The target is the Fe-S cluster assembly protein HesB from a Gammaproteobacteria bacterium.

Target sequence: MINITKEAQVIFKKEIDKEENKNFKLRIAVMKKEGSNFQYALGFDDNITSNDKVLNINDVEVIISNISFEMCDGMTIDYVELEKNQFNFIFLNPKDPNYVEPKE

Starting binder sequence: LITAELLSKKEKEEIASEALDIYYNQYSKLKVVEVEGYPAREVEVTVDGEDWTVYFINYNNSDDPDSYSEVIATKDDLLYYVFSR

Predicted complex (target, then binder):
């Protein structure tokens, strides 16, 4: 189960609604390199294989490989301002060894 | 705190086209690294003056150029997704 915040959903829908992205879905990838660092990728893809899950999360259609899903089941994707006028997607993944839970 | 940026379709297509050309033409010479326990072949490309490292990840663990499953581009330690097969 992957969650997408409203802030992130707005951005994804804006990109998906572009004519150039017609028939594309959001592809999420999680890559574990040596040294146990998780790295995260987002993109648009129209190629779905038997190794993929297709999800609908907060009205965003998502493709994620079965292998990637195992590493990020329970993750939340948010879109936040990290510095003045610098917005980024962030990945709040309880399975990531470097993850620090948000404070209340 | 882990961040990523979303590639535009144009950027994805340009990176993918150049990376695929190098991948197939130089397959036997490409550096192989391990990603999640699977072999991944590294391709270096330059698009519009930006240098990218592109990984062709093979979840089938075969020695077949056509067997790669995902292609992920990186720049400055950030990941960008290109496509899957």
């Amino acid at each position: 189960m992957i969650n997408i915040t409203k802030e992130a959903q707005v951005i994804f829908k804006k990109e998906i609604d572009k004519e150039e992205n017609k028939n594309f879905k959001l592809r999420i990838a999680v890559m574990k390199k040596e040294g146990s660092n998780f790295q995260y990728a987002l993109g648009f893809d129209d190629n779905i294989t038997s190794n993929d899950k297709v999800l609908n999360i907060n009205d965003v259609e998502v493709i994620i490989s079965n292998i990637s899903f195992e590493m990020c089941d329970g993750m939340t994707i948010d879109y936040v301002e990290l510095e003045k006028n610098q917005f980024n997607f962030i990945f709040l993944n309880p399975k990531d060894p470097n993850y620090v839970e948000p404070k209340e | 705190l882990i961040t990523a940026e979303l590639l535009s379709k144009k950027e994805k297509e340009e990176i993918a086209s150049e990376a695929l050309d190098i991948y197939y033409n130089q397959y036997s010479k490409l550096k192989v690294v391990e990603v999640e326990g699977y072999p991944a072949r590294e391709v270096e490309v330059t698009v519009d003056g930006e240098d990218w490292t592109v990984y062709f990840i093979n979840y089938n663990n075969s020695d077949d150029p056509d067997s790669y499953s995902e292609v992920i581009a990186t720049k400055d330690d950030l990941l960008y997704y290109v496509f899957s097969r």

All structures and changes in binding described here are computer predictions, not laboratory measurements.

## Trial 1: Y81W

Q: The starting binder is the first reference. What does Y81W, a larger aromatic on its fifth strand, do?

A: Predicted binding is about the same. Neither version has a reliable placement on the target, so contacts cannot be compared, and the reference stays.

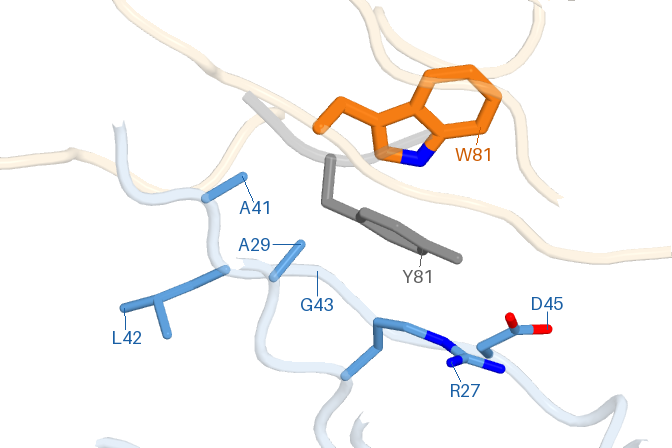
Y81W, with the old side chain gray, the new one orange and target residues, including R27, A41 and L42, blue. Dashes in these pictures mark polar contacts in a single prediction; the discussion ignores those that don't recur across predictions.

## Trial 2: L79W

Q: On the same strand, how does L79W fare?

A: It ties with the reference in silico and is dropped. The bulky ring leaves the binder's position unresolved.

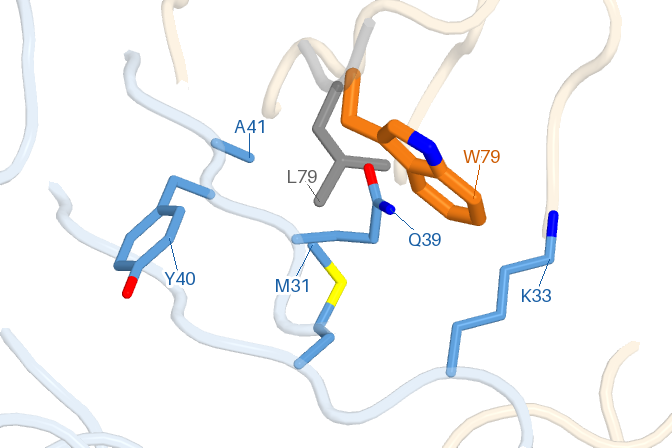
L79W near target M31, Q39, Y40 and A41.

## Trial 3: R85Y

Q: R85Y trades the binder's last, positively charged side chain for an aromatic. Does it matter?

A: The model sees little difference and still finds no dependable binding arrangement. R85 stays.

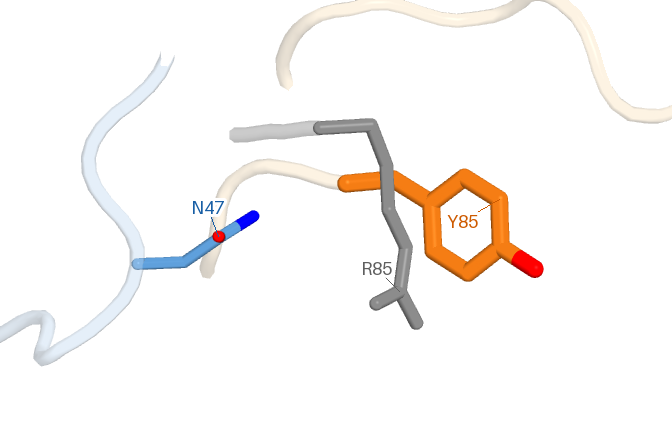
R85Y beside target N47.

## Trial 4: L1F

Q: What about L1F, at the binder's opposite end?

A: The edit is predicted to be neutral and is not kept. Docking is uncertain with either hydrophobic side chain.

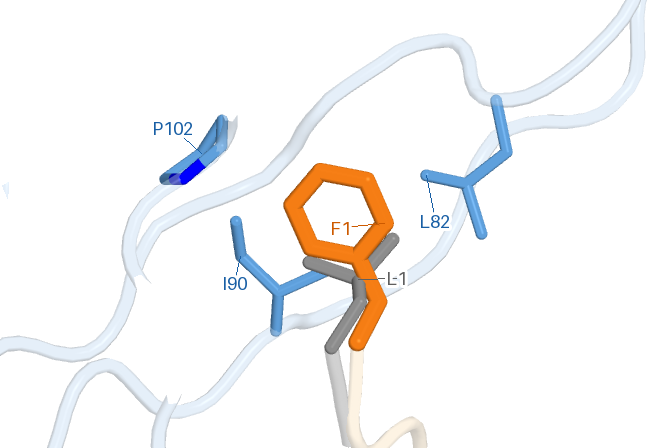
L1F with target L82, I90 and P102.

## Trial 5: Y59H

Q: Y59H puts a smaller, more polar ring in a binder loop. What follows?

A: Binding is about as likely as before, by the model. There is no trustworthy interface to interpret, and the reference is unchanged.

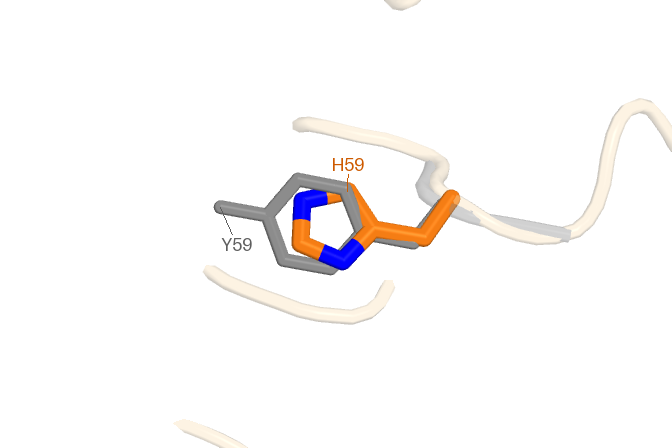
Y59H, with the old binder overlaid on the new pose and no target residue close enough to draw.

## Trial 6: I2K

Q: I2K replaces a hydrophobic residue with a positive one in the binder's N-terminal loop. What is the effect?

A: It outperforms the reference by a wide margin in silico and replaces it. The binder now has a defined placement. Its K2 forms a salt bridge with target D96, lies against Y40, and hydrogen-bonds to N37 and the F38 backbone, while its own backbone pairs with target F91. Lysine probably suits this spot because its carbon chain can pack while its charged tip reaches polar partners that isoleucine cannot use.

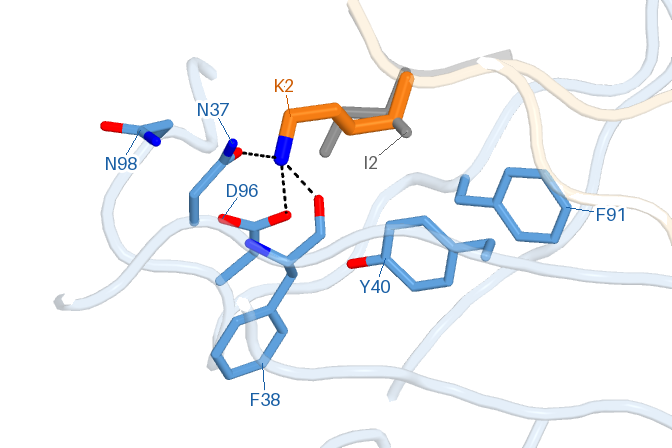
I2K among target N37, F38, Y40, F91 and D96.

## Trial 7: E70Y

Q: With K2 in place, how does E70Y on the binder's fourth strand compare?

A: It underperforms in silico, so E70 stays. Tyrosine rests on target R27, which glutamate only grazes, but binder L6 loses target G43 and binder E36 loses contacts with target K32. Those losses, and removing a negative charge near arginine, may outweigh the new packing.

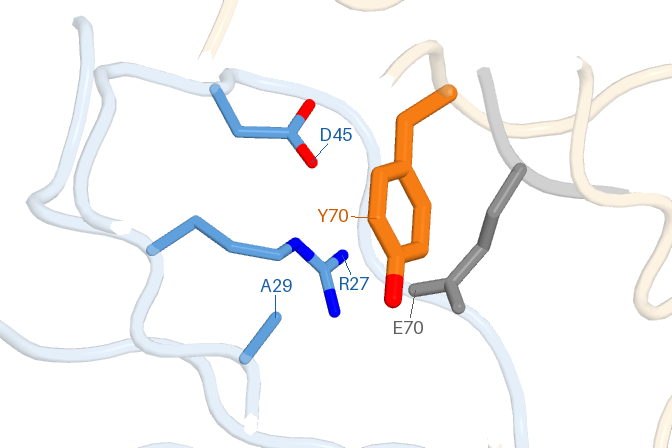
E70Y near target R27, A29 and D45.

## Trial 8: D76G

Q: What happens when D76G removes a side chain from a binder loop?

A: The edit is predicted to be very damaging and is rejected. Neither residue has a lasting target contact, but the backbone hydrogen bond between binder Y81 and target L42 disappears. Binder E70 also nears the like-charged target D52, although binder S84 gains bonds to target N47. Glycine may loosen the loop that positions the fifth strand.

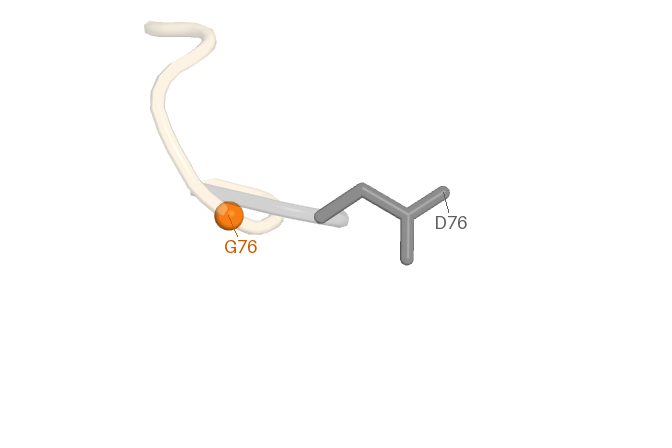
D76G, with no target residue near enough to show.

## Trial 9: L79A

Q: L79A shortens a side chain on the binder's fifth strand. How does it fare?

A: This variant is more likely to bind, by the model, and becomes the reference. Leucine touches target M31, Q39, Y40 and A41, whereas alanine keeps only A41. Binder Y55 now reaches target M31 and K33, and binder E36 meets target I67, though binder K2 loses its bond to target N37. The smaller residue may let its neighbours settle closer.

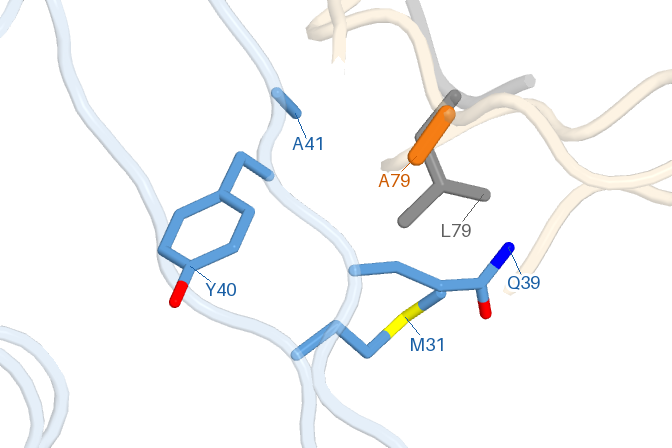
L79A with target M31, Q39, Y40 and A41.

## Trial 10: K12F

Q: What does K12F do in the binder's first helix?

A: Predicted binding falls sharply, and K12 is retained. Lysine donates a hydrogen bond to the backbone of target F44. The phenyl ring cannot, and merely brushes that residue. Binder Y81 also stops packing against target L42, suggesting that the lysine helps seat the wider interface.

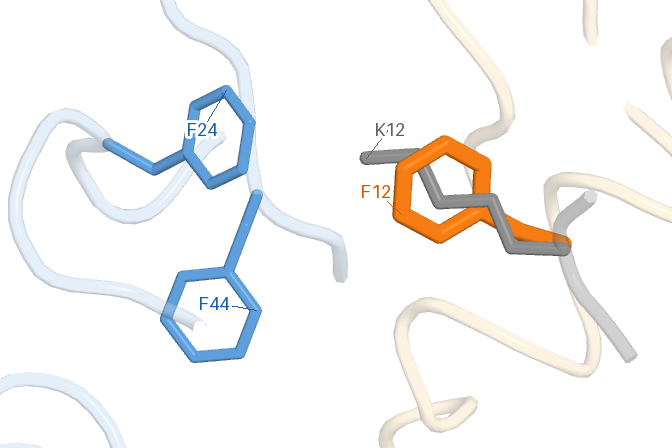
K12F beside target F24 and F44.

## Trial 11: Y80V

Q: Y80V puts a small, branched residue on the binder's fifth strand. What is the result?

A: It greatly underperforms in silico and is discarded. Both residues only skim target A41 and L42, so direct contacts do not explain the drop. Binder E70 again approaches target D52, which may reflect an unfavorable shift.

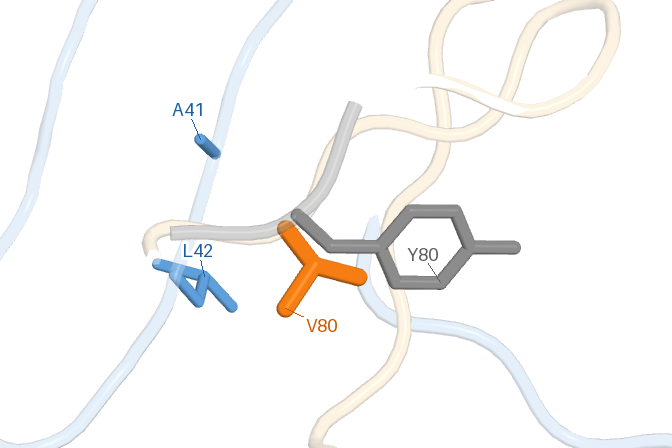
Y80V near target A41 and L42.

## Trial 12: I72Y

Q: How does I72Y, on the binder's fourth strand, compare?

A: The model makes binding much less likely, so I72 stays. Isoleucine contacts target M31 and A41, while tyrosine keeps only M31. Binder Y55 and I57 lose target M31, and binder Y81 loses target A41. Despite new contacts elsewhere with target Q39 and D45, the larger ring seems to disrupt a hydrophobic cluster.

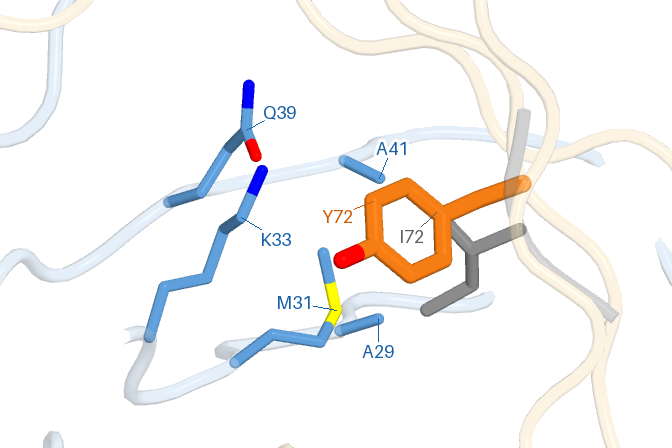
I72Y with target A29, M31, Q39 and A41.

## Trial 13: Y81L

Q: Y81L makes this fifth-strand binder residue aliphatic. What changes?

A: A large loss of binding is predicted, and the edit is dropped. Tyrosine spans target R27, A29, A41 and L42 and hydrogen-bonds to R27. Leucine preserves the backbone pairing with target L42 but packs only against R27 and G43. Both the broad ring and its hydroxyl probably contribute.

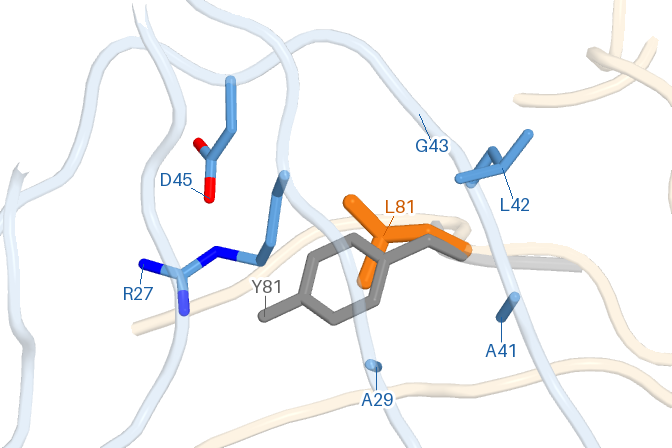
Y81L among target R27, A29, A41, L42 and G43.

## Trial 14: E36N

Q: E36N places a shorter, neutral side chain in a binder loop. What is the outcome?

A: The edit is predicted to be advantageous and joins K2 and A79 in the reference. Asparagine keeps the hydrogen bonds to the target K32 backbone and the packing against target I67 and M71. It gives up target M31 but adds a bond to the V30 backbone, plausibly because an amide can donate hydrogen bonds where a carboxylate cannot. Among other shifts, binder E70 bonds to target S65 and binder T74 meets target M31.

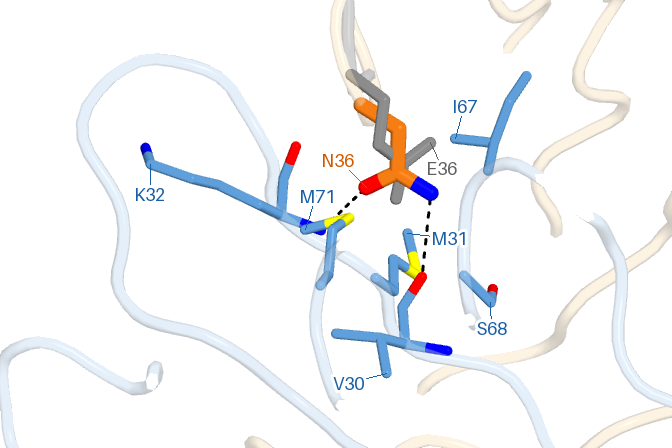
E36N with target V30, M31, K32, I67 and M71.

## Trial 15: Y81Q

Q: What does Y81Q, a flexible polar residue on the binder's fifth strand, do?

A: It underperforms the reference in silico and is not kept. Glutamine retains much of the packing and the backbone pairing, and adds a hydrogen bond to target D45. However, it loses target A29 and the hydrogen bond to R27. Leucine loses these too, which suggests that they matter.

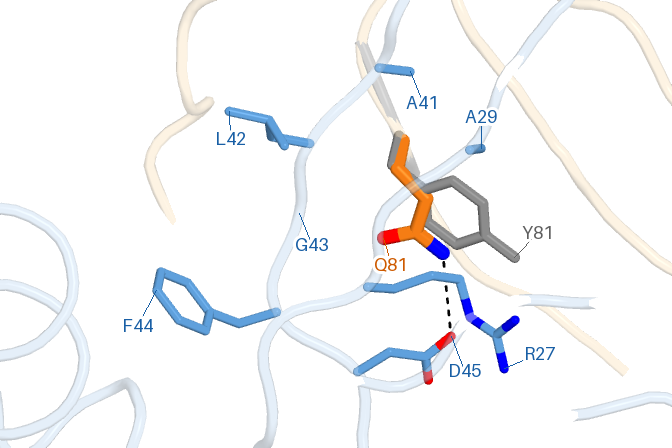
Y81Q near target R27, A29, L42 and D45.

## Trial 16: A4V

Q: A4V enlarges a residue in the binder's N-terminal loop. How does it fare?

A: Binding becomes far less likely, by the model, so A4 remains. Alanine nestles against target L42 and F91, while valine loses both and only grazes F89. The site appears too tight for a branched side chain.

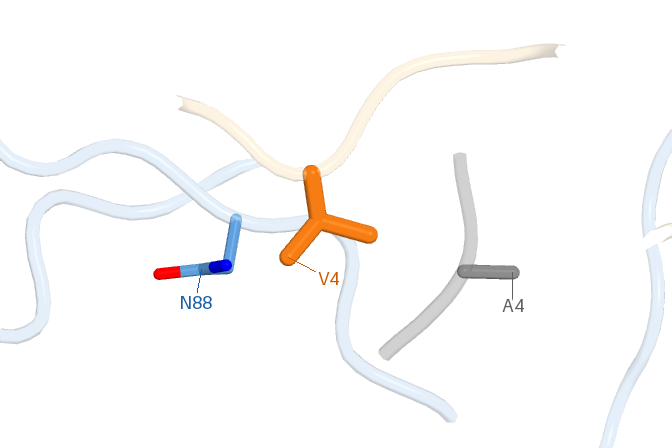
A4V near target N88, with the old binder overlaid on the new pose.

## Trial 17: N25D

Q: N25D adds a negative charge to the binder's first helix. What follows?

A: It is predicted to be tolerated, without a gain, and the reference stands. Neither residue engages the target consistently, which fits that outcome, although binder L1 loses contact with target L82.

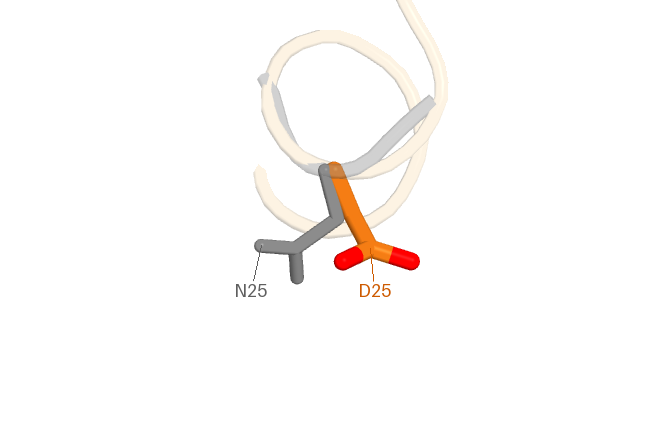
N25D, with no target residue within drawing range.

## What the predictions favor

The best design carries I2K, L79A and E36N. It far outperforms the start in silico and has a confidently predicted interface.

Final binder sequence: LKTAELLSKKEKEEIASEALDIYYNQYSKLKVVEVNGYPAREVEVTVDGEDWTVYFINYNNSDDPDSYSEVIATKDDLAYYVFSR

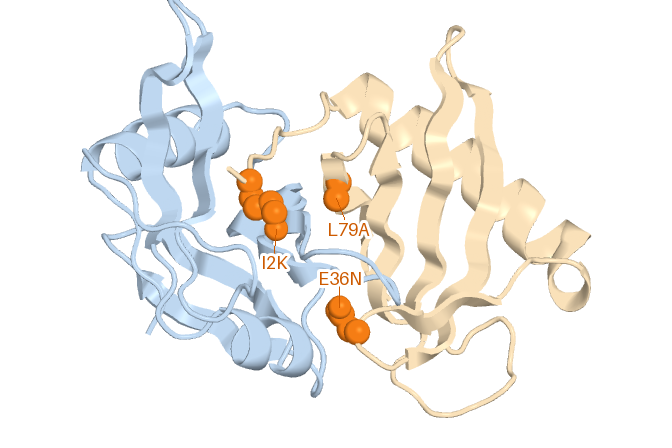
The final complex, with the target pale blue, the binder pale orange and side chains that differ from the start as orange spheres.

The predictions favor lysine at binder position 2, reaching target D96 and the F38 backbone, and at position 12, bonding to the target F44 backbone. They prefer tyrosine at 81, lying across target R27, A29, A41 and L42, and asparagine at 36, where it meets the target backbone at V30 and K32. Compact hydrophobic residues complete the fit: alanine at 4 and 79, and isoleucine at 72 against target M31.

By the model, a binder should avoid extra bulk at 4 and 72, phenylalanine at 12, tyrosine in place of E70, and leucine or glutamine at 81. Binder D76 and Y80 are also worth keeping: they have little direct contact with the target, yet the edit tried at each is predicted to be very damaging.